# Antibody variants against a bacterial DUF6883 domain

This site on a bacterial DUF6883 domain-containing protein mixes exposed hydrophobic side chains with acidic and basic ones. A binder must cover the nonpolar surface without stranding charged groups away from water or a partner.

Target sequence: MKLPRNREAIVPERKITEYLLSESHPVGKAKARYFRALGYSERNASQLKEDLTAIAVTYEVTEMIDTPFGRKYVVDGALATPGGIKARVRTVWIVEAGEDISRFVTAYPREEENRGVESD

Starting antibody Fv: VH: QVQLVQSGAEVKKPGASVKVSCKGSGYTFTKYRIHWVRQAPGQRLEWIGEIIVKRGSTYYNQKFKGRVTLTVDISASTAYMELSSLRSEDTAVYYCARGPLWRELLGAFDVWGQGTLVTVSS VL: DVVMTQSPLSLPVTPGEPASISCRSSQSLDDQDGDNILNWYLQKPGQSPQLLIYGGSNRFSGVPDRFSGSGSGTDFTLKISRVEAEDVGVYYCMQAVLRPLTFGQGTKVEIK

This is the structural model for those sequences.
Amino acid sequence: MKLPRNREAIVPERKITEYLLSESHPVGKAKARYFRALGYSERNASQLKEDLTAIAVTYEVTEMIDTPFGRKYVVDGALATPGGIKARVRTVWIVEAGEDISRFVTAYPREEENRGVESD
Amino acid sequence: QVQLVQSGAEVKKPGASVKVSCKGSGYTFTKYRIHWVRQAPGQRLEWIGEIIVKRGSTYYNQKFKGRVTLTVDISASTAYMELSSLRSEDTAVYYCARGPLWRELLGAFDVWGQGTLVTVSS
Amino acid sequence: DVVMTQSPLSLPVTPGEPASISCRSSQSLDDQDGDNILNWYLQKPGQSPQLLIYGGSNRFSGVPDRFSGSGSGTDFTLKISRVEAEDVGVYYCMQAVLRPLTFGQGTKVEIK
């Protein structure tokens, strides 16, 4: 299956600039180091947004997780990065309770799958 | 003023059912969820379940699944909790509480009803 | 289920002195979306619980600034900088990262 209404999936600007690319964010800083190593920065933040949106459109859902805030969807895919490397990433999206459009939650490396906490 | 007002205290025998009401006022009832929580004497708070008012979607603590039913009457701005096959250990104060649908309060309950004592004794 | 453990369970305090309450979870309360889904309530004697702190550190509207929360992951703290008589009651932490939502045992704060 595909992410619900995947062509309308939202990647909030704050998730890019204040989380995925922020080296000072207490939760996201390791992710910021990763995405910066792939060639993303403040100057091309819109490119990261577009690349994550393309994953939501192109690839299929690999997991669904019900949470108190909504249903999370895991979509694994590849980024054609500015650095020229094709990177495999795991993206997490949520359809929040009372909504019907998916929003970006997080992304991280998927190359030989090292999940911290196993999903259900 | 935002309020949740619950039905009055109940005394029940083992094996009976109880239905507690929770009427919301001062806000748009369908834009929130209603949680149900109980507190047995001297015990911690225990989450029973929740209902997303607009959709009628329910989620139950598995401890109570099969014995609890959550419903809403949107036109009356009222939520209900029905607990069946009552036992003495179900004696508790039962609360309803309001939570936002989204992440506004990160799952917190910002308004609570006054509580309804349900006593189960033979 | 996520187990929530509070310490201490009983906390006698002198008015004007600080108080500190610990809450530990059996698993991380990080929701991967930039927040820790940990909330604090006060239940004053004979009353329903009331929200104090949400997301580990955010004061709810109308809560005095002598209340503060901190922590992340599995370890959280509620502090009262100067305890007042009206602060007496049982304090509960609650996680809402996973269903079922779960509460700590409660910490009873009393004036000694």

Numbering runs sequentially along each chain. All structures are computed, and each substitution's effect is inferred from a prediction of the interface rather than measured. The baseline is the best design so far, initially the starting Fv.

## Variant 1: heavy W102T and G107K

Changing heavy W to T at position 102 and G to K at position 107 is predicted to impair binding. In the baseline, heavy W102 lies against target E96 and hydrogen bonds to it and to the A97 backbone, while heavy G107 grazes target F69. The variant cannot be placed reliably, so its contacts are unknown.

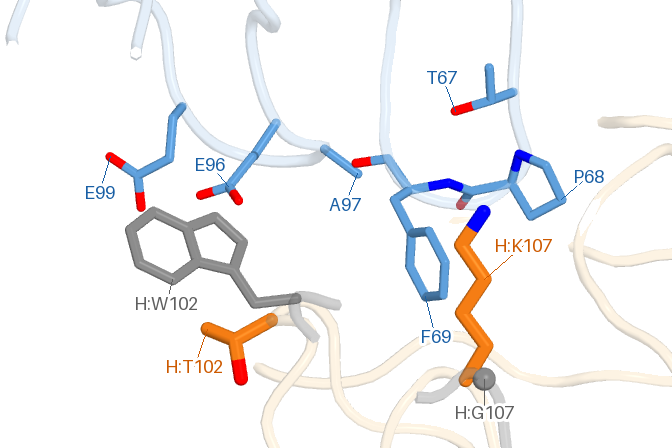
Heavy W102T and G107K overlaid on the baseline pose near target F69, E96 and A97, with old side chains gray, new ones orange and target residues blue. These views use one predicted model apiece and draw its polar contacts as dashes; some don't hold up in repeat predictions, and the text doesn't count them.

## Variant 2: heavy W102G and light D33E

Heavy W to G at position 102, with light D to E at position 33, gives a large predicted gain and becomes the baseline. Glycine gives up the tryptophan's hydrogen bonds and only brushes target F69. The longer glutamate keeps the salt bridges to target K15 and R103 and the contact with V105.

Elsewhere, heavy R55 gains a salt bridge to target D100, and light Q32 a hydrogen bond to target K72. Less bulk and longer reach may let the loops settle differently, but neither substitution is isolated.

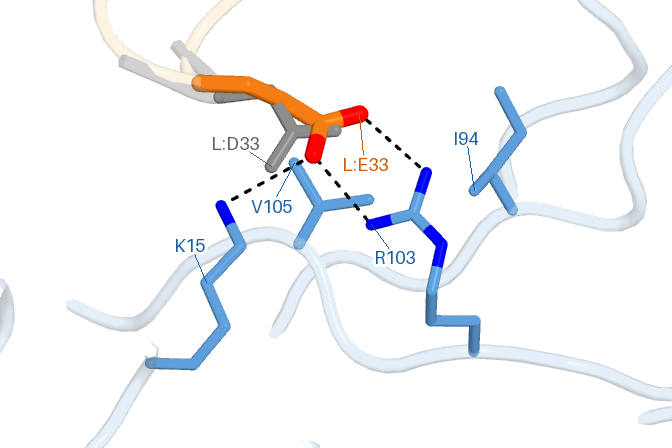
Light D33E beside target K15, R103 and V105.

## Variant 3: heavy G102L and G107P

A large predicted loss follows heavy G to L at position 102 and G to P at position 107. Both glycines lightly touch target F69, and no dependable pose emerges without them. CDR-H3 may need their small size or backbone freedom.

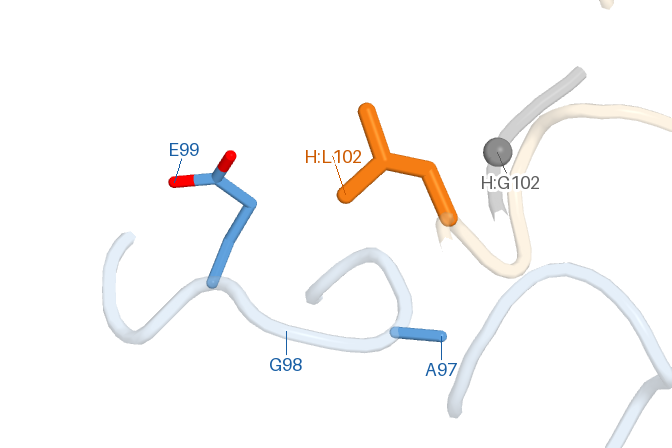
Heavy G102L overlaid on the baseline pose near target A97, G98 and E99.

## Variant 4: light A96T and V97T

Light A to T at position 96 and V to T at position 97 are together predicted to destabilize the complex. Both positions still skim the target's T67–F69 stretch, so their own contacts do not explain the result. Farther away, heavy R55 loses a hydrogen bond to the target G98 backbone.

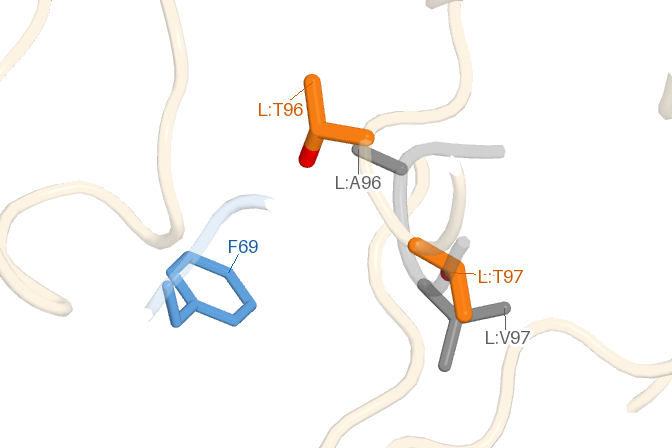
Light A96T and V97T near target F69.

## Variant 5: light L101F

Light L to F at position 101 brings a predicted loss. Leucine hardly reaches target P68, whereas phenylalanine packs against it. The added contact leaves the loss unexplained, and shows that touching more surface need not help.

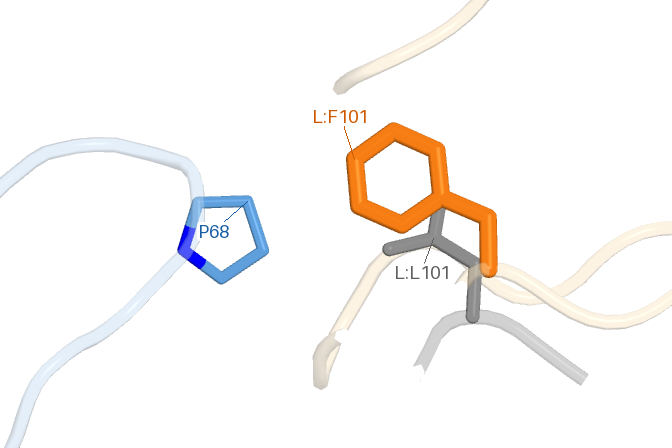
Light L101F beside target P68.

## Variant 6: heavy L101F and light R99D

Heavy L to F at position 101, with light R to D at position 99, is predicted to impair binding severely. In the baseline, the leucine rests on target A97, and the arginine lies on target P68 and hydrogen bonds to the T67 backbone. The new pose is uncertain. Aspartate cannot donate that bond and might repel target D66, though the phenylalanine could also contribute.

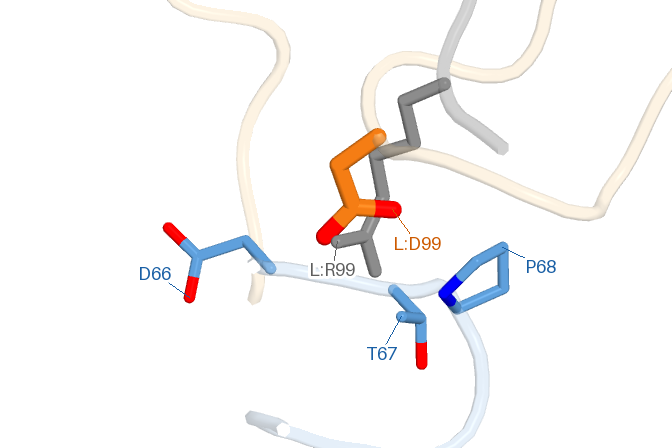
Light R99D near target D66, T67 and P68.

## Variant 7: light R99Y

Light R to Y at position 99 is predicted to improve binding and is carried forward. Arginine's hydrogen bond to target T67 and contact with P68 give way to packing across D66, T67 and P68. Heavy Y59 also comes against target D66, and light L101 against target P68. A flat ring plausibly suits this stretch, as aromatics often pair well with proline.

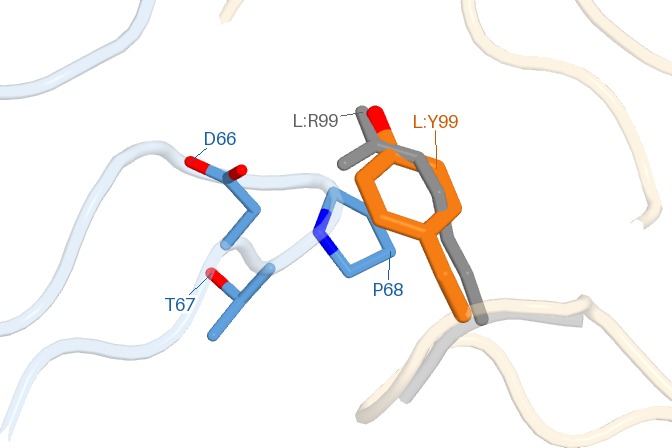
Light R99Y alongside target D66, T67 and P68.

## Variant 8: light Q32W

Light Q to W at position 32 produces a large predicted loss. Glutamine hydrogen bonds to target K72 and contacts T106, while tryptophan packs against target K72, I94 and V105. Light D31 loses its backbone bond to target K72, and light E33 loses its salt bridge to target R103 and its V105 contact. The bulky ring appears to gain packing at its neighbors' expense.

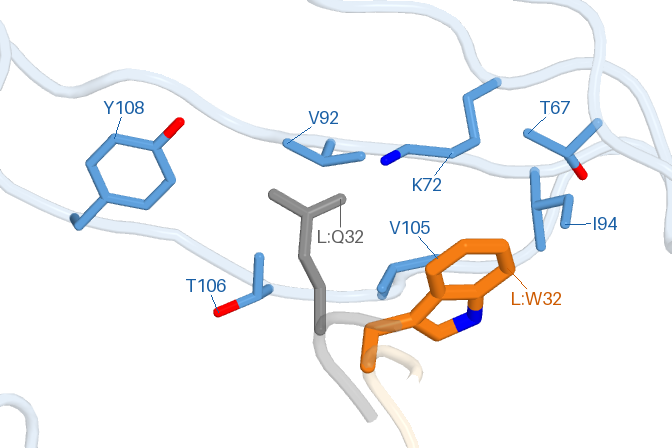
Light Q32W among target K72, I94, V105 and T106.

## Variant 9: heavy L101G and G102W, light V97I

Heavy L to G at position 101, heavy G to W at position 102 and light V to I at position 97 are predicted to destabilize the complex greatly. Heavy position 101 loses its contact with target A97, the tryptophan settles on target F69, and the isoleucine stays marginal.

Heavy R103 leaves target F69, perhaps displaced by the tryptophan. Light D31 and Q32 both lose their bonds to target K72, although Q32 gains a backbone bond to target Y19. No single substitution can be blamed.

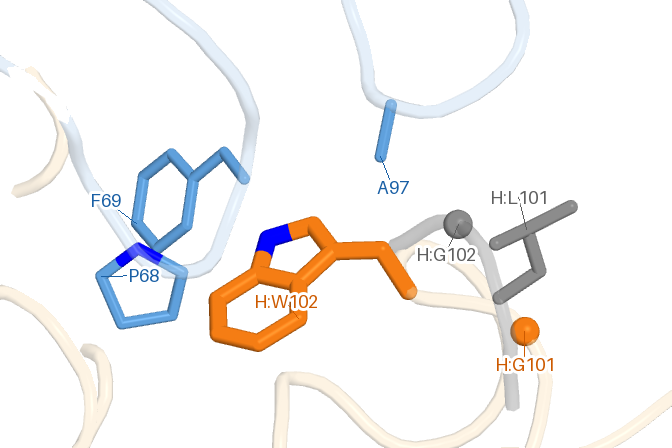
Heavy G102W and L101G near target P68, F69 and A97.

## Variant 10: heavy R103I and light Y99V

Combining heavy R to I at position 103 with light Y to V at position 99 gives a steep predicted loss. In the baseline, the arginine lies on target F69 and the tyrosine spans target D66–P68. Shorter, branched side chains may fail to cover these surfaces, but there is no reliable pose to check.

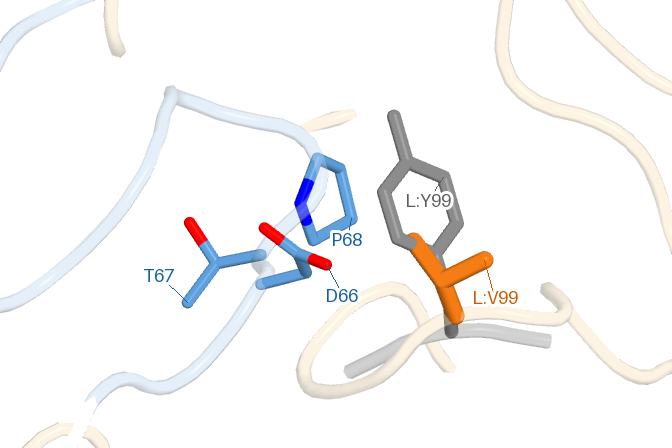
Light Y99V near target D66, T67 and P68.

## Variant 11: light E33L

Light E to L at position 33 is predicted to impair binding sharply. Leucine keeps the contact with target V105 and removes a like charge near target E96, but forfeits the salt bridges to target K15 and R103. Light Q32 also trades its bond to target K72 for a backbone bond to target K15. The charge pairs evidently outweigh any repulsion.

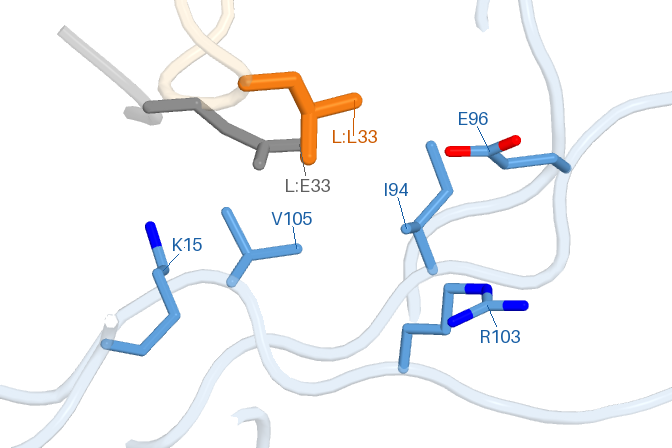
Light E33L among target K15, E96, R103 and V105.

## Variant 12: light D30L, Q32W and E33D

Light D to L at position 30, Q to W at position 32 and E to D at position 33 yield a large predicted loss. Position 30 still only grazes target V27. Tryptophan replaces glutamine's contacts with packing on target F69, I94, E96 and V105 and a backbone bond to K15. Aspartate pairs with target R14 instead of K15 and R103, and light D31 releases target K72. These changes suggest a displaced CDR-L1.

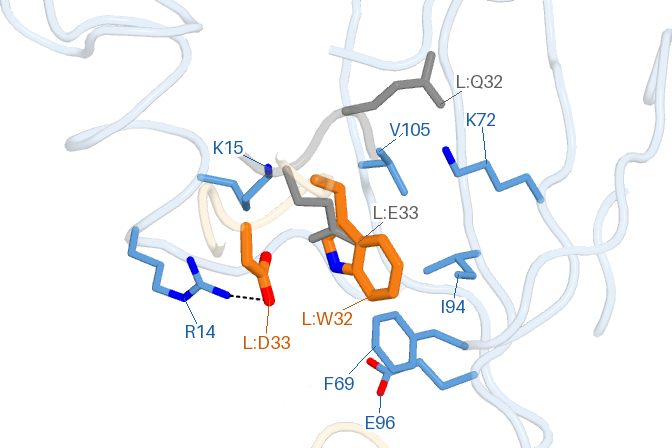
Light Q32W and E33D near target R14, K15, F69 and I94.

## Variant 13: light D31L and E33W

With light D to L at position 31 and E to W at position 33, the predicted loss is large. In the baseline, light D31 bonds through its backbone to target K72, and light E33 bridges target K15 and R103. The variant's placement is uncertain, but removing two acids likely spoils the match to this basic patch.

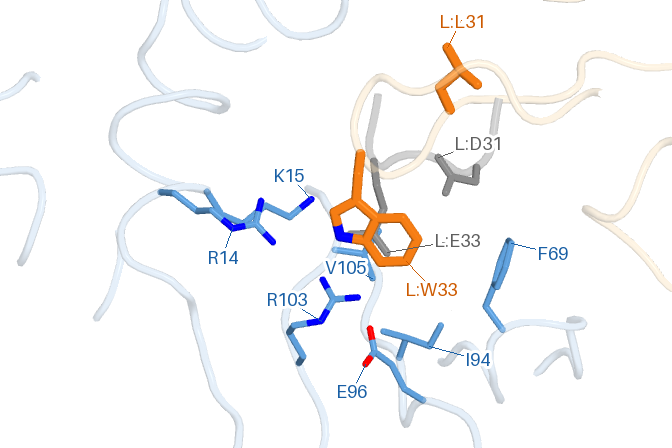
Light E33W and D31L overlaid on the baseline pose near target K15, R103 and V105.

## Variant 14: heavy L106F and light G34P

Heavy L to F at position 106, with light G to P at position 34, is predicted to destabilize the complex substantially. Heavy position 106 remains at the edge of target F69. Proline adds glancing contacts with target K15 and H25 to glycine's with V27. Heavy R103 gains packing on target E96, while light D31 loses its bond to target K72. Proline may strain CDR-L1, though its effect is not isolated.

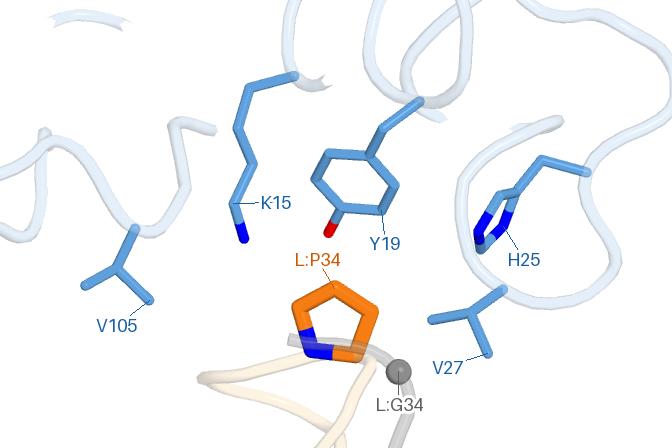
Light G34P near target K15, H25 and V27.

## Variant 15: light E33W

On its own, light E to W at position 33 causes a large predicted loss. The salt bridges to target K15 and R103 disappear, and tryptophan merely brushes target E96. Light Q32 takes over the contact with target V105, but it and light D31 lose their bonds to target K72. As with leucine, the missing negative charge is a likely cause.

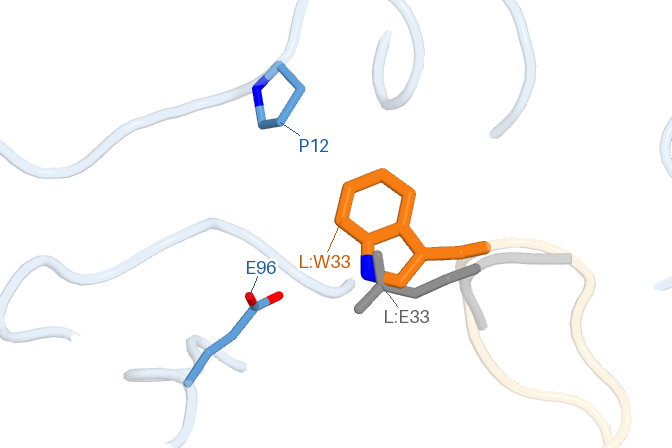
Light E33W near target P12 and E96, with the old binder overlaid on the new pose.

## Variant 16: heavy Y59N, light Q32N and L101I

Heavy Y to N at position 59, light Q to N at position 32 and light L to I at position 101 are predicted to impair binding. Heavy position 59 loses its packing on target D66. Light N32 makes only faint contacts, without glutamine's hold on target K72 and T106, while isoleucine preserves the packing on target P68. Either asparagine may simply be too short.

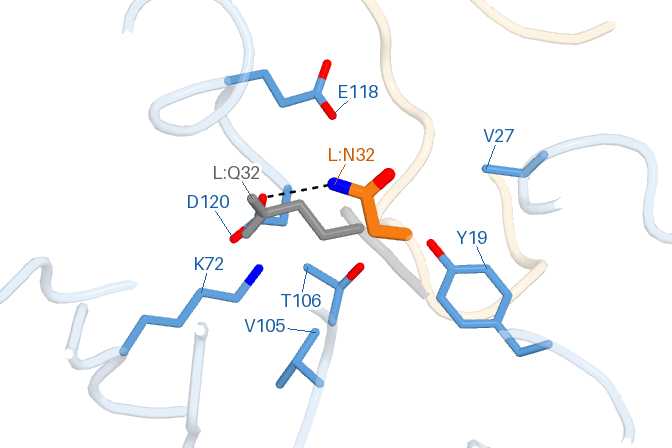
Light Q32N near target Y19, K72, V105 and T106.

## Variant 17: heavy R33K, light D30F and L98F

Heavy R to K at position 33, light D to F at position 30 and light L to F at position 98 are predicted to stabilize the complex, and all are kept. Lysine retains arginine's hydrogen bond to the target P68 backbone. Light F30 rests on target V27, a nonpolar partner that aspartate scarcely touches, and light position 98 still only skims target P68.

Heavy I52 now contacts target A97, and heavy K54 lies against target G98 and bonds to its backbone. Light D31 loses its bond to target K72, so that bond appears dispensable. The gain belongs to the three substitutions as a set.

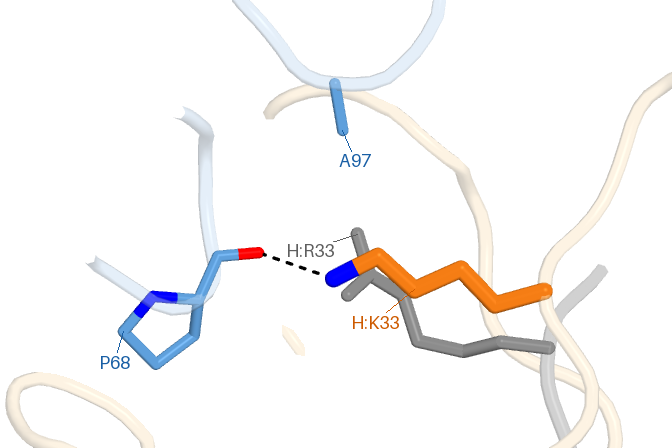
Heavy R33K near target P68 and A97.

## What the predictions favor

Variant 17 is the best design overall, with a large predicted gain over the start. It carries heavy R33K and W102G, and light D30F, D33E, L98F and R99Y.

Final sequence: VH: QVQLVQSGAEVKKPGASVKVSCKGSGYTFTKYKIHWVRQAPGQRLEWIGEIIVKRGSTYYNQKFKGRVTLTVDISASTAYMELSSLRSEDTAVYYCARGPLGRELLGAFDVWGQGTLVTVSS VL: DVVMTQSPLSLPVTPGEPASISCRSSQSLFDQEGDNILNWYLQKPGQSPQLLIYGGSNRFSGVPDRFSGSGSGTDFTLKISRVEAEDVGVYYCMQAVFYPLTFGQGTKVEIK

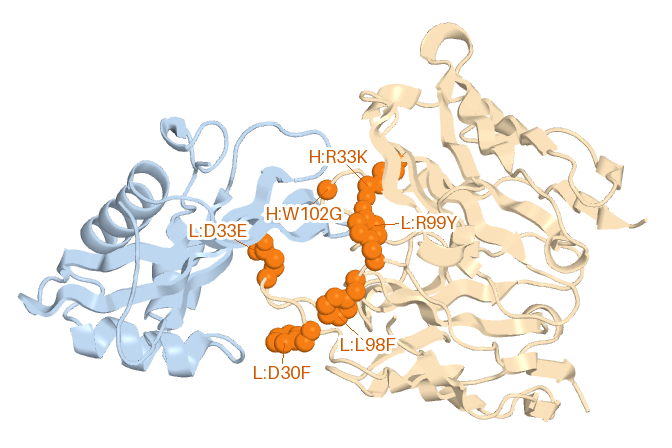
The final complex, with the target pale blue, the binder pale orange and side chains that differ from the start as orange spheres.

At the target's basic patch, the predictions favor glutamate at light position 33, pairing with target K15 and R103, and glutamine at light position 32, reaching target K72. Along target D66–F69, they favor an aromatic at light position 99 and leucine over phenylalanine at light position 101. Heavy Y59, heavy R103 and light I37 add packing there, and heavy K33 donates a hydrogen bond.

Heavy I52, K54 and R55 meet the target's A97–D100 loop with packing, hydrogen bonds and a salt bridge. Glycine at heavy position 102 and phenylalanine at light position 30 are supported only in combination with other substitutions.

The predictions disfavor hydrophobic replacements for light E33 and tryptophan at light position 32. Less certainly, they argue against proline in place of loop glycines and against short side chains at light position 99. Extra packing appears to be a poor trade when it costs the salt bridges to the basic patch.